The nanobody described here was modelled against a patch formed by helices and an adjoining strand of a plasmid stabilization system protein from Moorella thermoacetica. That surface mixes hydrophobic side chains with charges of both signs. Every structure and every verdict on binding below came from computation, not experiment.

Target sequence: MNSDYKVVLSSQARKTLAKVDGNTRERLAGAIEGLRKYPPEGDIRALVGRPGQLRCRVGQWRIIFRQNRERCITEIGAILPRGEAYK

Starting nanobody: QVQLQESGGGLVQAGGSLRLSCAASERISSNYAVGWFRQAPGREREFLAQIRWKDGSTYYAESVKDRTTISRDNAKNTVYLEMNNLNADDTGIYFCAAQRFGKSTLEALYEYWGQGTQVTVSS

Folding the sequences together gives this model.
């Protein structure tokens, strides 16, 4: 594997990871590992109406993120159930 | 809330060994993993090893696995890191950290951190 981006989690993302069950947390954490790559690995789509923001689908969850190529940082902005609006 | 305190750092001769301790302020829940990281001067913090509290399973960074052992003492709420055959590149601040449900080695998923203990390897 090539050099990976640093991951930064928002407060919302940290709280969500803390409250989900262990199996869900492990699946989400594994997906986040894939988001350290550039281009990111996973089921990735651009987030409509939000330039530069992407989503990664993990079962019934979405990880909302962006990548700063200059600083090699993957910023996890939110982890939300499918269908829940991102504010 | 778990508070972590590292000890056992100091000056070590090249080729020698270190044994670090990480004491937790309260009983560690079975759903936690405790790990060790280190930060050399001018470098980013790197993962070394972790141990899951539930079943005692361990995971090691590839770069150090041949000379490193993580272990625990449930009765003392303490995790240990042993590392042999030290060289100058092992100089740095060593941190103990804890995460819930821990299979990830990502620094960002570790919720609780000690203040670190300095290890200096002399030639």
């Amino acid at each position: 594997m090539n050099s990976d981006y640093k991951v930064v989690l928002s407060s919302q993302a940290r709280k969500t990871l803390a409250k989900v069950d262990g199996n869900t947390r492990e699946r989400l954490a594994g997906a986040i590992e894939g988001l350290r790559k550039y281009p990111p690995e996973g089921d990735i789509r651009a987030l409509v109406g939000r330039p530069g923001q992407l989503r990664c689908r993990v079962g019934q969850w979405r990880i909302i993120f962006r990548q700063n190529r200059e600083r090699c940082i993957t910023e996890i902005g939110a982890i939300l159930p499918r269908g829940e609006a991102y504010k | 809330q778990v508070q972590l305190q590292e000890s056992g750092g100091g000056l070590v001769q090249a080729g020698g060994s270190l044994r670090l301790s990480c004491a937790a302020s309260e009983r560690i829940s079975s759903n936690y993993a405790v790990g060790w990281f280190r930060q050399a001067p001018g470098r980013e913090r790197e993962f070394l090893a972790q141990i899951r509290w539930k079943d005692g399973s361990t995971y090691y960074a590839e770069s150090v696995k041949d000379r490193t052992t993580i272990s625990r003492d449930n009765a003392k709420n303490t995790v240990y890191l042993e590392m042999n055959n030290l060289n100058a590149d092992d100089t740095g601040i060593y941190f103990c950290a804890a995460q819930r449900f821990g299979k990830s080695t990502l620094e960002a998923l570790y919720e609780y951190w000690g203040q670190g203990t300095q290890v200096t390897v002399s030639s």

Numbering runs sequentially along each chain, not by an antibody scheme. The target's helices contributed Arg14, Leu17, Arg25, Glu26, Ala29, Ile32, Glu33 and Arg36 to the patch, and the strand contributed Val7 and Leu9. Each candidate was a single substitution in the running best. At first that was the starting nanobody, which could not be placed on the target with confidence.

### Candidate 1: position 106

With p.Leu106Thr in CDR3, the design was about level with the start by the score. A greasy side chain became a smaller one with a hydroxyl, but neither version had a reliable placement from which to read contacts. The substitution was not kept.

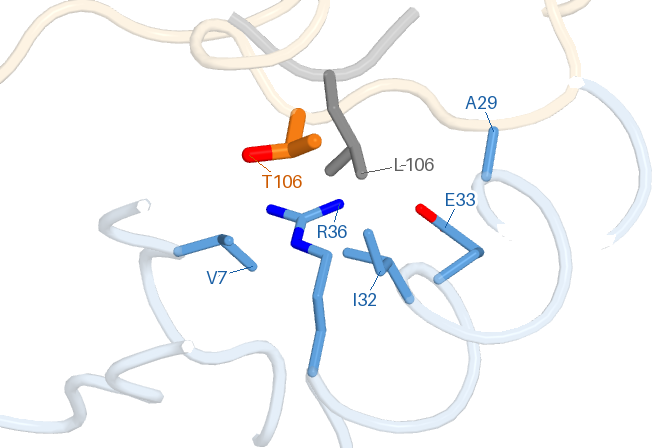
The binder's p.Leu106Thr is shown with the old side chain in gray, the new one in orange, and target Val7, Ala29, Ile32, Glu33 and Arg36 in blue. Only one of the repeated predictions is pictured each time, with dashes for its possible hydrogen bonds; the discussion ignores those that don't recur across predictions.

### Candidate 2: position 31

The CDR1 substitution p.Asn31Lys made no real difference to the score. Replacing a neutral amide with a long, positive side chain left the binding mode uncertain, and Asn31 stayed.

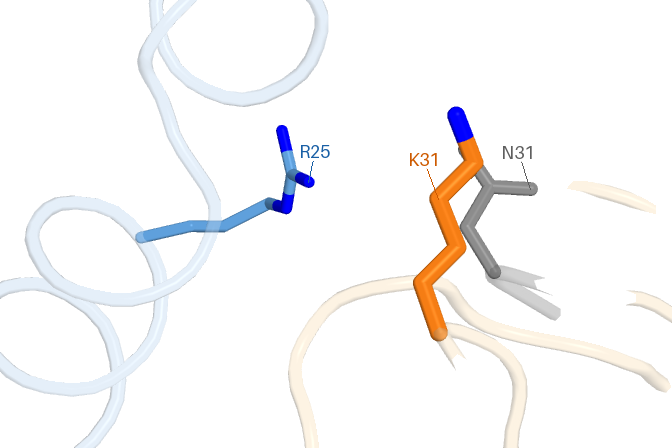
The binder's p.Asn31Lys is shown with target Arg25.

### Candidate 3: position 111

Next came p.Glu111Met in CDR3, which was comparable to the start by the score. It traded a negative charge for a flexible, nonpolar chain without settling the nanobody on the target, and was set aside.

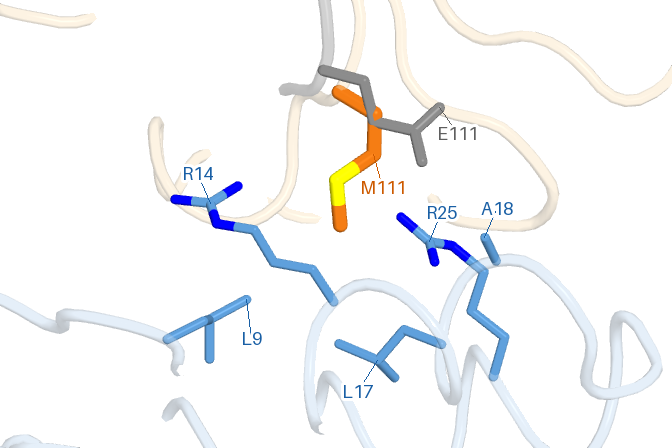
The binder's p.Glu111Met is shown with target Leu9, Arg14, Leu17, Ala18 and Arg25.

### Candidate 4: position 100

The CDR3 substitution p.Arg100Tyr was inferior by the score and was dropped. An aromatic ring replaced a flexible, positive side chain, but both models were too uncertain to link the decline to a contact.

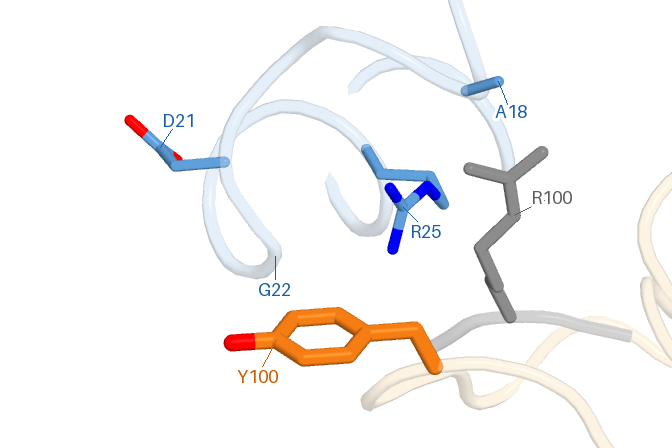
The binder's p.Arg100Tyr is shown with target Ala18, Asp21, Gly22 and Arg25.

### Candidate 5: position 109

By the score, p.Leu109Pro in CDR3 was inferior to the start. Proline restricts the backbone and removes an amide hydrogen, which may have disturbed the loop, though there was no trustworthy complex in which to check this. Leu109 stayed.

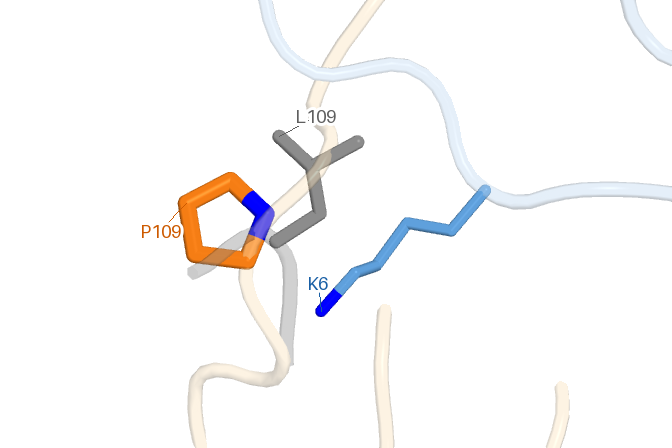
The binder's p.Leu109Pro is shown with target Lys6, with the old binder laid onto the new pose.

### Candidate 6: position 101

Making p.Phe101Arg in CDR3 gave a design that was inferior by the score, so it was discarded. A hydrophobic ring gave way to a positive charge. The placement was unresolved before and after, leaving the cause open.

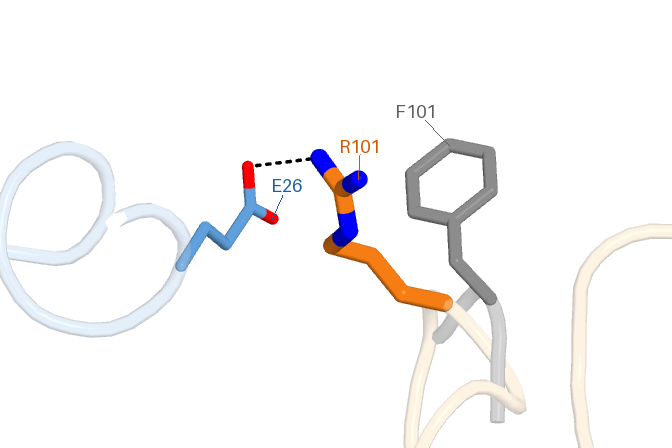
The binder's p.Phe101Arg is shown with target Glu26, with the old binder laid onto the new pose.

### Candidate 7: position 109

The substitution p.Leu109Tyr came out inferior by the score and was not kept. Tyrosine is bulkier and more polar than leucine, while the earlier proline was smaller and more rigid. Leucine was preferred to both, but no dependable contacts showed why.

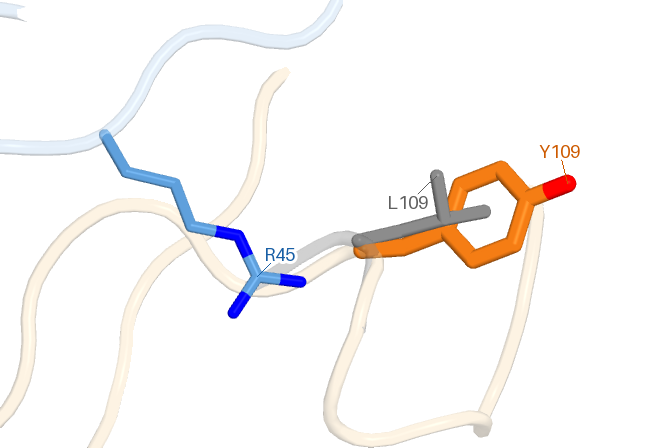
The binder's p.Leu109Tyr is shown with target Arg45, with the old binder laid onto the new pose.

### Candidate 8: position 111

With p.Glu111Asn, the design was inferior by the score, and Glu111 remained. Methionine had removed the same charge without a penalty, so charge loss alone seemed an unlikely explanation. The model was again too uncertain to offer another.

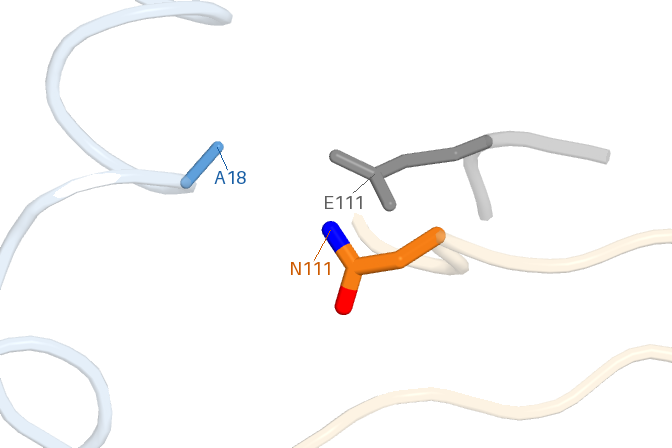
The binder's p.Glu111Asn is shown with target Ala18.

### Candidate 9: position 100

The score was essentially unchanged by p.Arg100Met. Methionine kept a long, flexible chain while shedding the charge, and was tolerated better than tyrosine. It produced no convincing placement, however, and was not adopted.

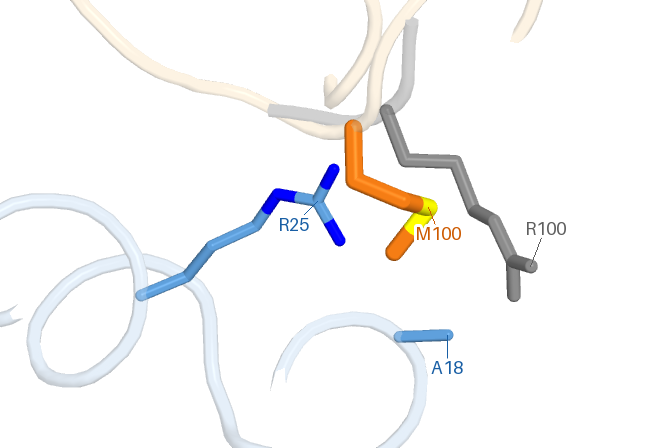
The binder's p.Arg100Met is shown with target Ala18 and Arg25.

### Candidate 10: position 101

The substitution p.Phe101Leu was on a par with the start by the score. Since arginine had fared worse here, this hinted at a preference for hydrophobic side chains, although the complex remained undefined. The starting nanobody was still the running best.

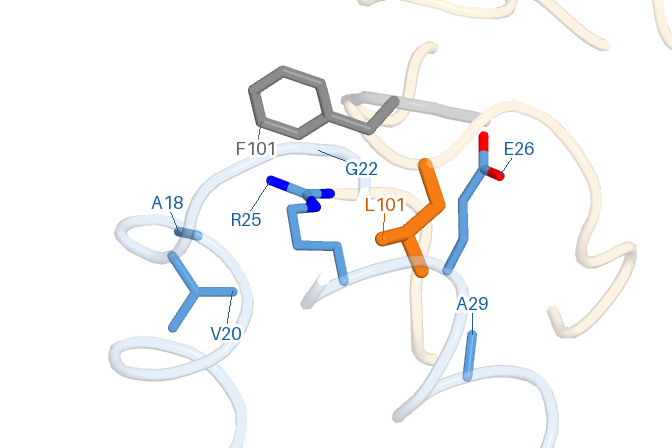
The binder's p.Phe101Leu is shown with target Ala18, Val20, Gly22, Arg25, Glu26 and Ala29.

### Candidate 11: position 104

The CDR3 substitution p.Ser104Thr was far superior by the score and became the running best. With serine, the nanobody had no reliable position on the target. With threonine it did, and the binder's Thr104 rested against target Ala29 and Glu33.

Threonine keeps serine's hydroxyl and adds a methyl group, branching close to the backbone. Those two target residues lie one helical turn apart, and alanine's small side chain leaves room for a close approach. The extra methyl may have filled that space or steadied the loop.

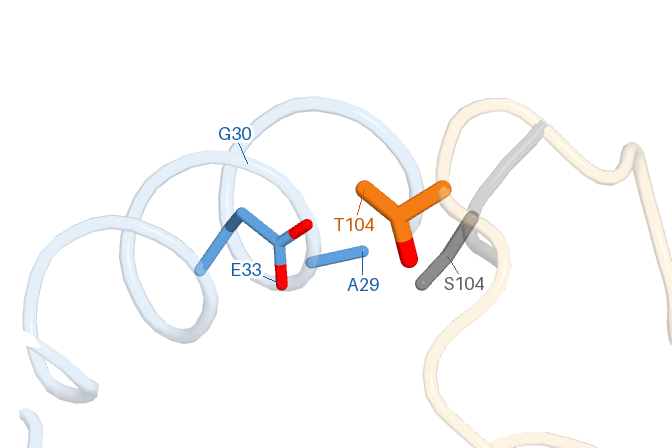
The binder's p.Ser104Thr is shown with target Ala29, Gly30 and Glu33.

### Candidate 12: position 106

On the Thr104 background, p.Leu106Thr was superior by the score and was carried forward. The binder's Leu106 had lain against target Glu33 and Arg36. Thr106 instead touched Val7 on the target's strand and formed a hydrogen bond with Glu33. Threonine plausibly suited this boundary because it offers both a nonpolar methyl and a hydroxyl that can donate to a carboxylate.

The nanobody also shifted on the target. Its CDR2 residue Arg52 gained a salt bridge with target Glu26, and its Phe101 moved from target Gly22 and Glu26 onto Leu17 and Ala29, a more hydrophobic setting. Binder Arg100 lost a hydrogen bond to the backbone of target Val20. The gain may therefore have reflected the whole rearrangement. The same substitution had done nothing in candidate 1, so its benefit depended on Thr104 being present.

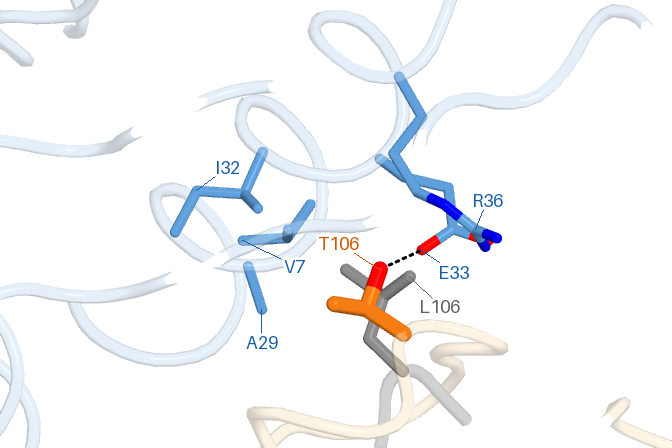
The binder's p.Leu106Thr is shown on the Thr104 background with target Val7, Ala29, Ile32, Glu33 and Arg36.

### Candidate 13: position 107

By the score, p.Glu107Leu in CDR3 was far inferior to the running best. Neither side chain made a consistent contact with the target, so the contacts did not explain the drop. The glutamate might have supported the loop's shape or contributed longer-range electrostatics, but that is conjecture. Glu107 was retained.

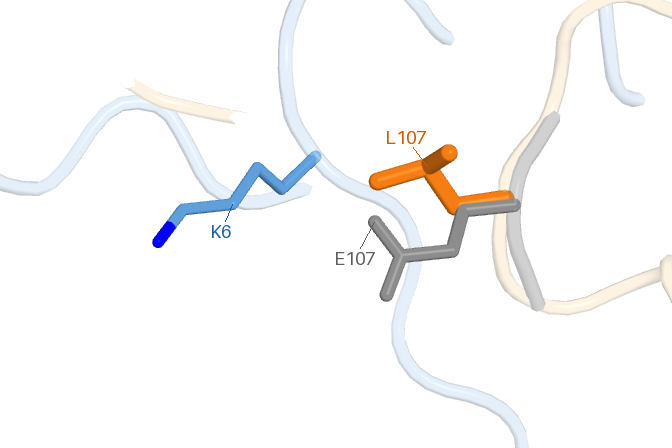
The binder's p.Glu107Leu is shown with target Lys6.

### Candidate 14: position 101

Introducing p.Phe101Glu made the design far inferior by the score. The binder's phenylalanine had nestled against target Leu17, Arg25 and Ala29. Glutamate touched Gly22 instead and brought its negative charge close to target Glu26.

Elsewhere, the salt bridge from binder Arg52 to Glu26 disappeared, as did the backbone hydrogen bond from binder Thr105 to target Arg36. New hydrogen bonds linked binder Arg100 to the backbone of target Leu17 and Val20, and the backbone of binder Leu109 to target Arg25, but they did not compensate. Lost hydrophobic contact and charge repulsion were the likely causes. This agreed with the earlier hint, since both charges had now done badly here while leucine had been tolerated. Phe101 stayed.

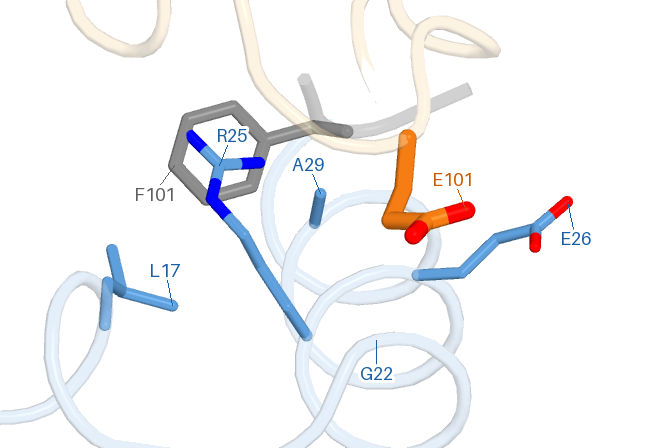
The binder's p.Phe101Glu is shown with target Leu17, Gly22, Arg25, Glu26 and Ala29.

### Candidate 15: position 104

The substitution p.Thr104Val proved far inferior by the score. In the running best, the binder's Thr104 was hydrogen-bonded to target Glu33. Valine has nearly the same shape, with a methyl in place of the hydroxyl, so it could lie against Ala29 and Glu33 but could not make that bond. An added contact between binder Leu109 and target Leu9 did not make up the loss.

Taken with the serine result, this suggested that the position needed both features of threonine. Serine had the hydroxyl without the branch, and valine had the branch without the hydroxyl. Thr104 was kept.

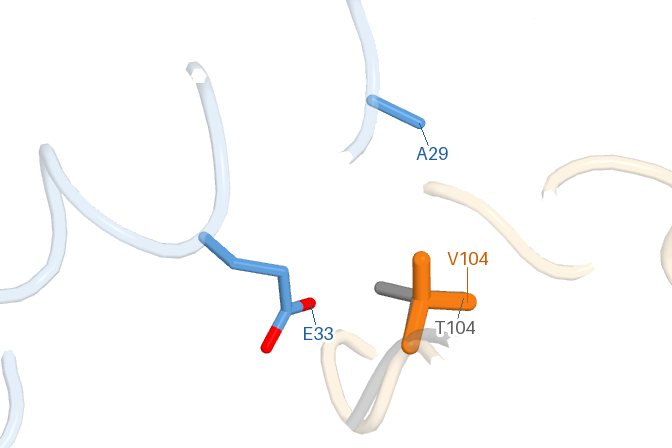
The binder's p.Thr104Val is shown with target Ala29 and Glu33.

### Candidate 16: position 100

With p.Arg100Asn, the design was superior by the score and took over as the running best. The binder's Arg100 had pressed against target Arg25, putting two positive charges close together. Asn100 was shorter and neutral, and its backbone formed a hydrogen bond with Arg25.

Relief of repulsion probably helped, but neutrality alone did not account for every result here, since methionine had made no difference and tyrosine had been inferior. Both were tried before the nanobody had a defined placement, so either that background or asparagine's small, polar side chain could explain the difference.

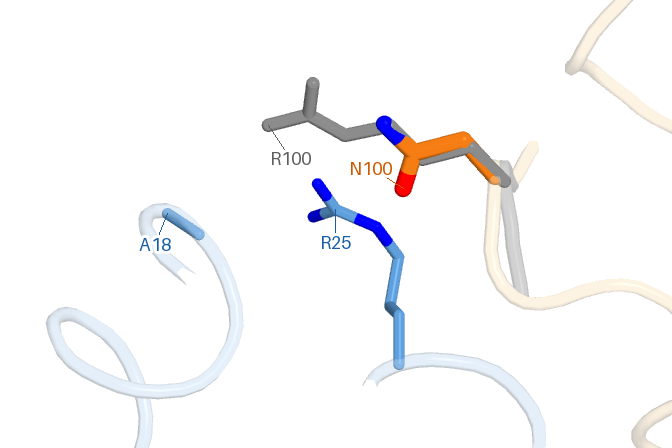
The binder's p.Arg100Asn is shown with target Ala18 and Arg25.

### Candidate 17: position 106

The reversion p.Thr106Leu was far inferior by the score and was rejected. The binder's Thr106 had touched target Val7 and Arg36 while hydrogen-bonding to Glu33. With leucine, the nanobody could no longer be placed reliably at all, consistent with a need for the smaller, hydroxyl-bearing residue.

Leu106 had been compatible with a defined complex in candidate 11, which differed only in having Arg100. The design thus seemed to rely more heavily on Thr106 once Asn100 was present.

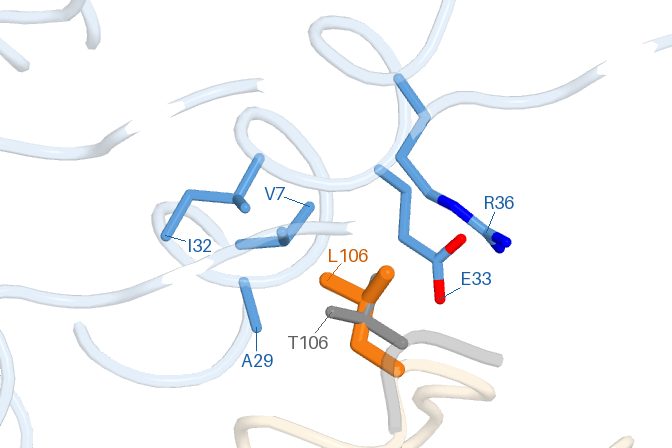
The binder's p.Thr106Leu is shown with target Val7, Ala29, Ile32, Glu33 and Arg36.

### The resulting design

The overall best was candidate 16, carrying p.Arg100Asn, p.Ser104Thr and p.Leu106Thr. It was far superior to the start by the score, and its interface was predicted with confidence.

Final nanobody: QVQLQESGGGLVQAGGSLRLSCAASERISSNYAVGWFRQAPGREREFLAQIRWKDGSTYYAESVKDRTTISRDNAKNTVYLEMNNLNADDTGIYFCAAQNFGKTTTEALYEYWGQGTQVTVSS

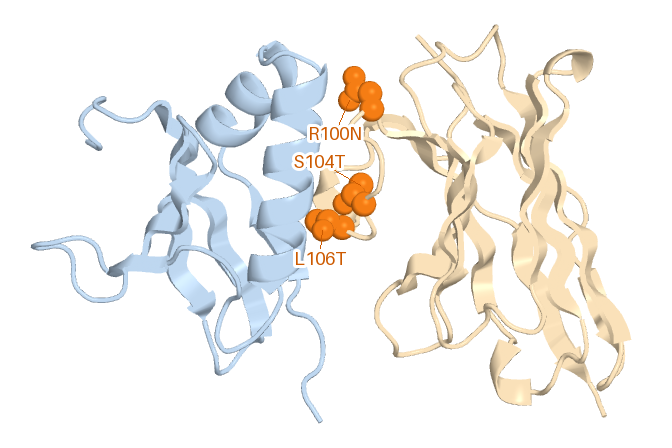
The whole final complex is shown with the target in pale blue, the binder in pale orange, and the side chains that differ from the start as orange spheres.

### What the predictions favored

The modelled interface rested mainly on CDR3, with three consecutive threonines gathered around target Glu33. Binder Thr104, Thr105 and Thr106 all hydrogen-bonded to it, with Thr105 also bonding to target Arg36 and Thr106 touching Val7 and Arg36. The predictions favored small, branched, hydroxyl-bearing side chains at 104 and 106. Thr105 was never varied.

Beside that polar cluster, they favored a hydrophobic residue at binder position 101, where phenylalanine covered target Leu17, Arg25 and Ala29, and neutral asparagine at 100, next to Arg25. Binder Leu109 lay against target Ala29. Two untested binder residues completed the interface: Ala108 touched target Val7 and Leu9 and made a backbone hydrogen bond to Arg14, and Arg52 paired with target Glu26.

The predictions argued against either charge at binder position 101, a positive charge at 100 facing target Arg25, and purely hydrophobic replacements for Thr104 or Thr106. They also disfavored leucine in place of Glu107, despite its lack of a steady contact, and, on weaker evidence, proline or tyrosine at 109.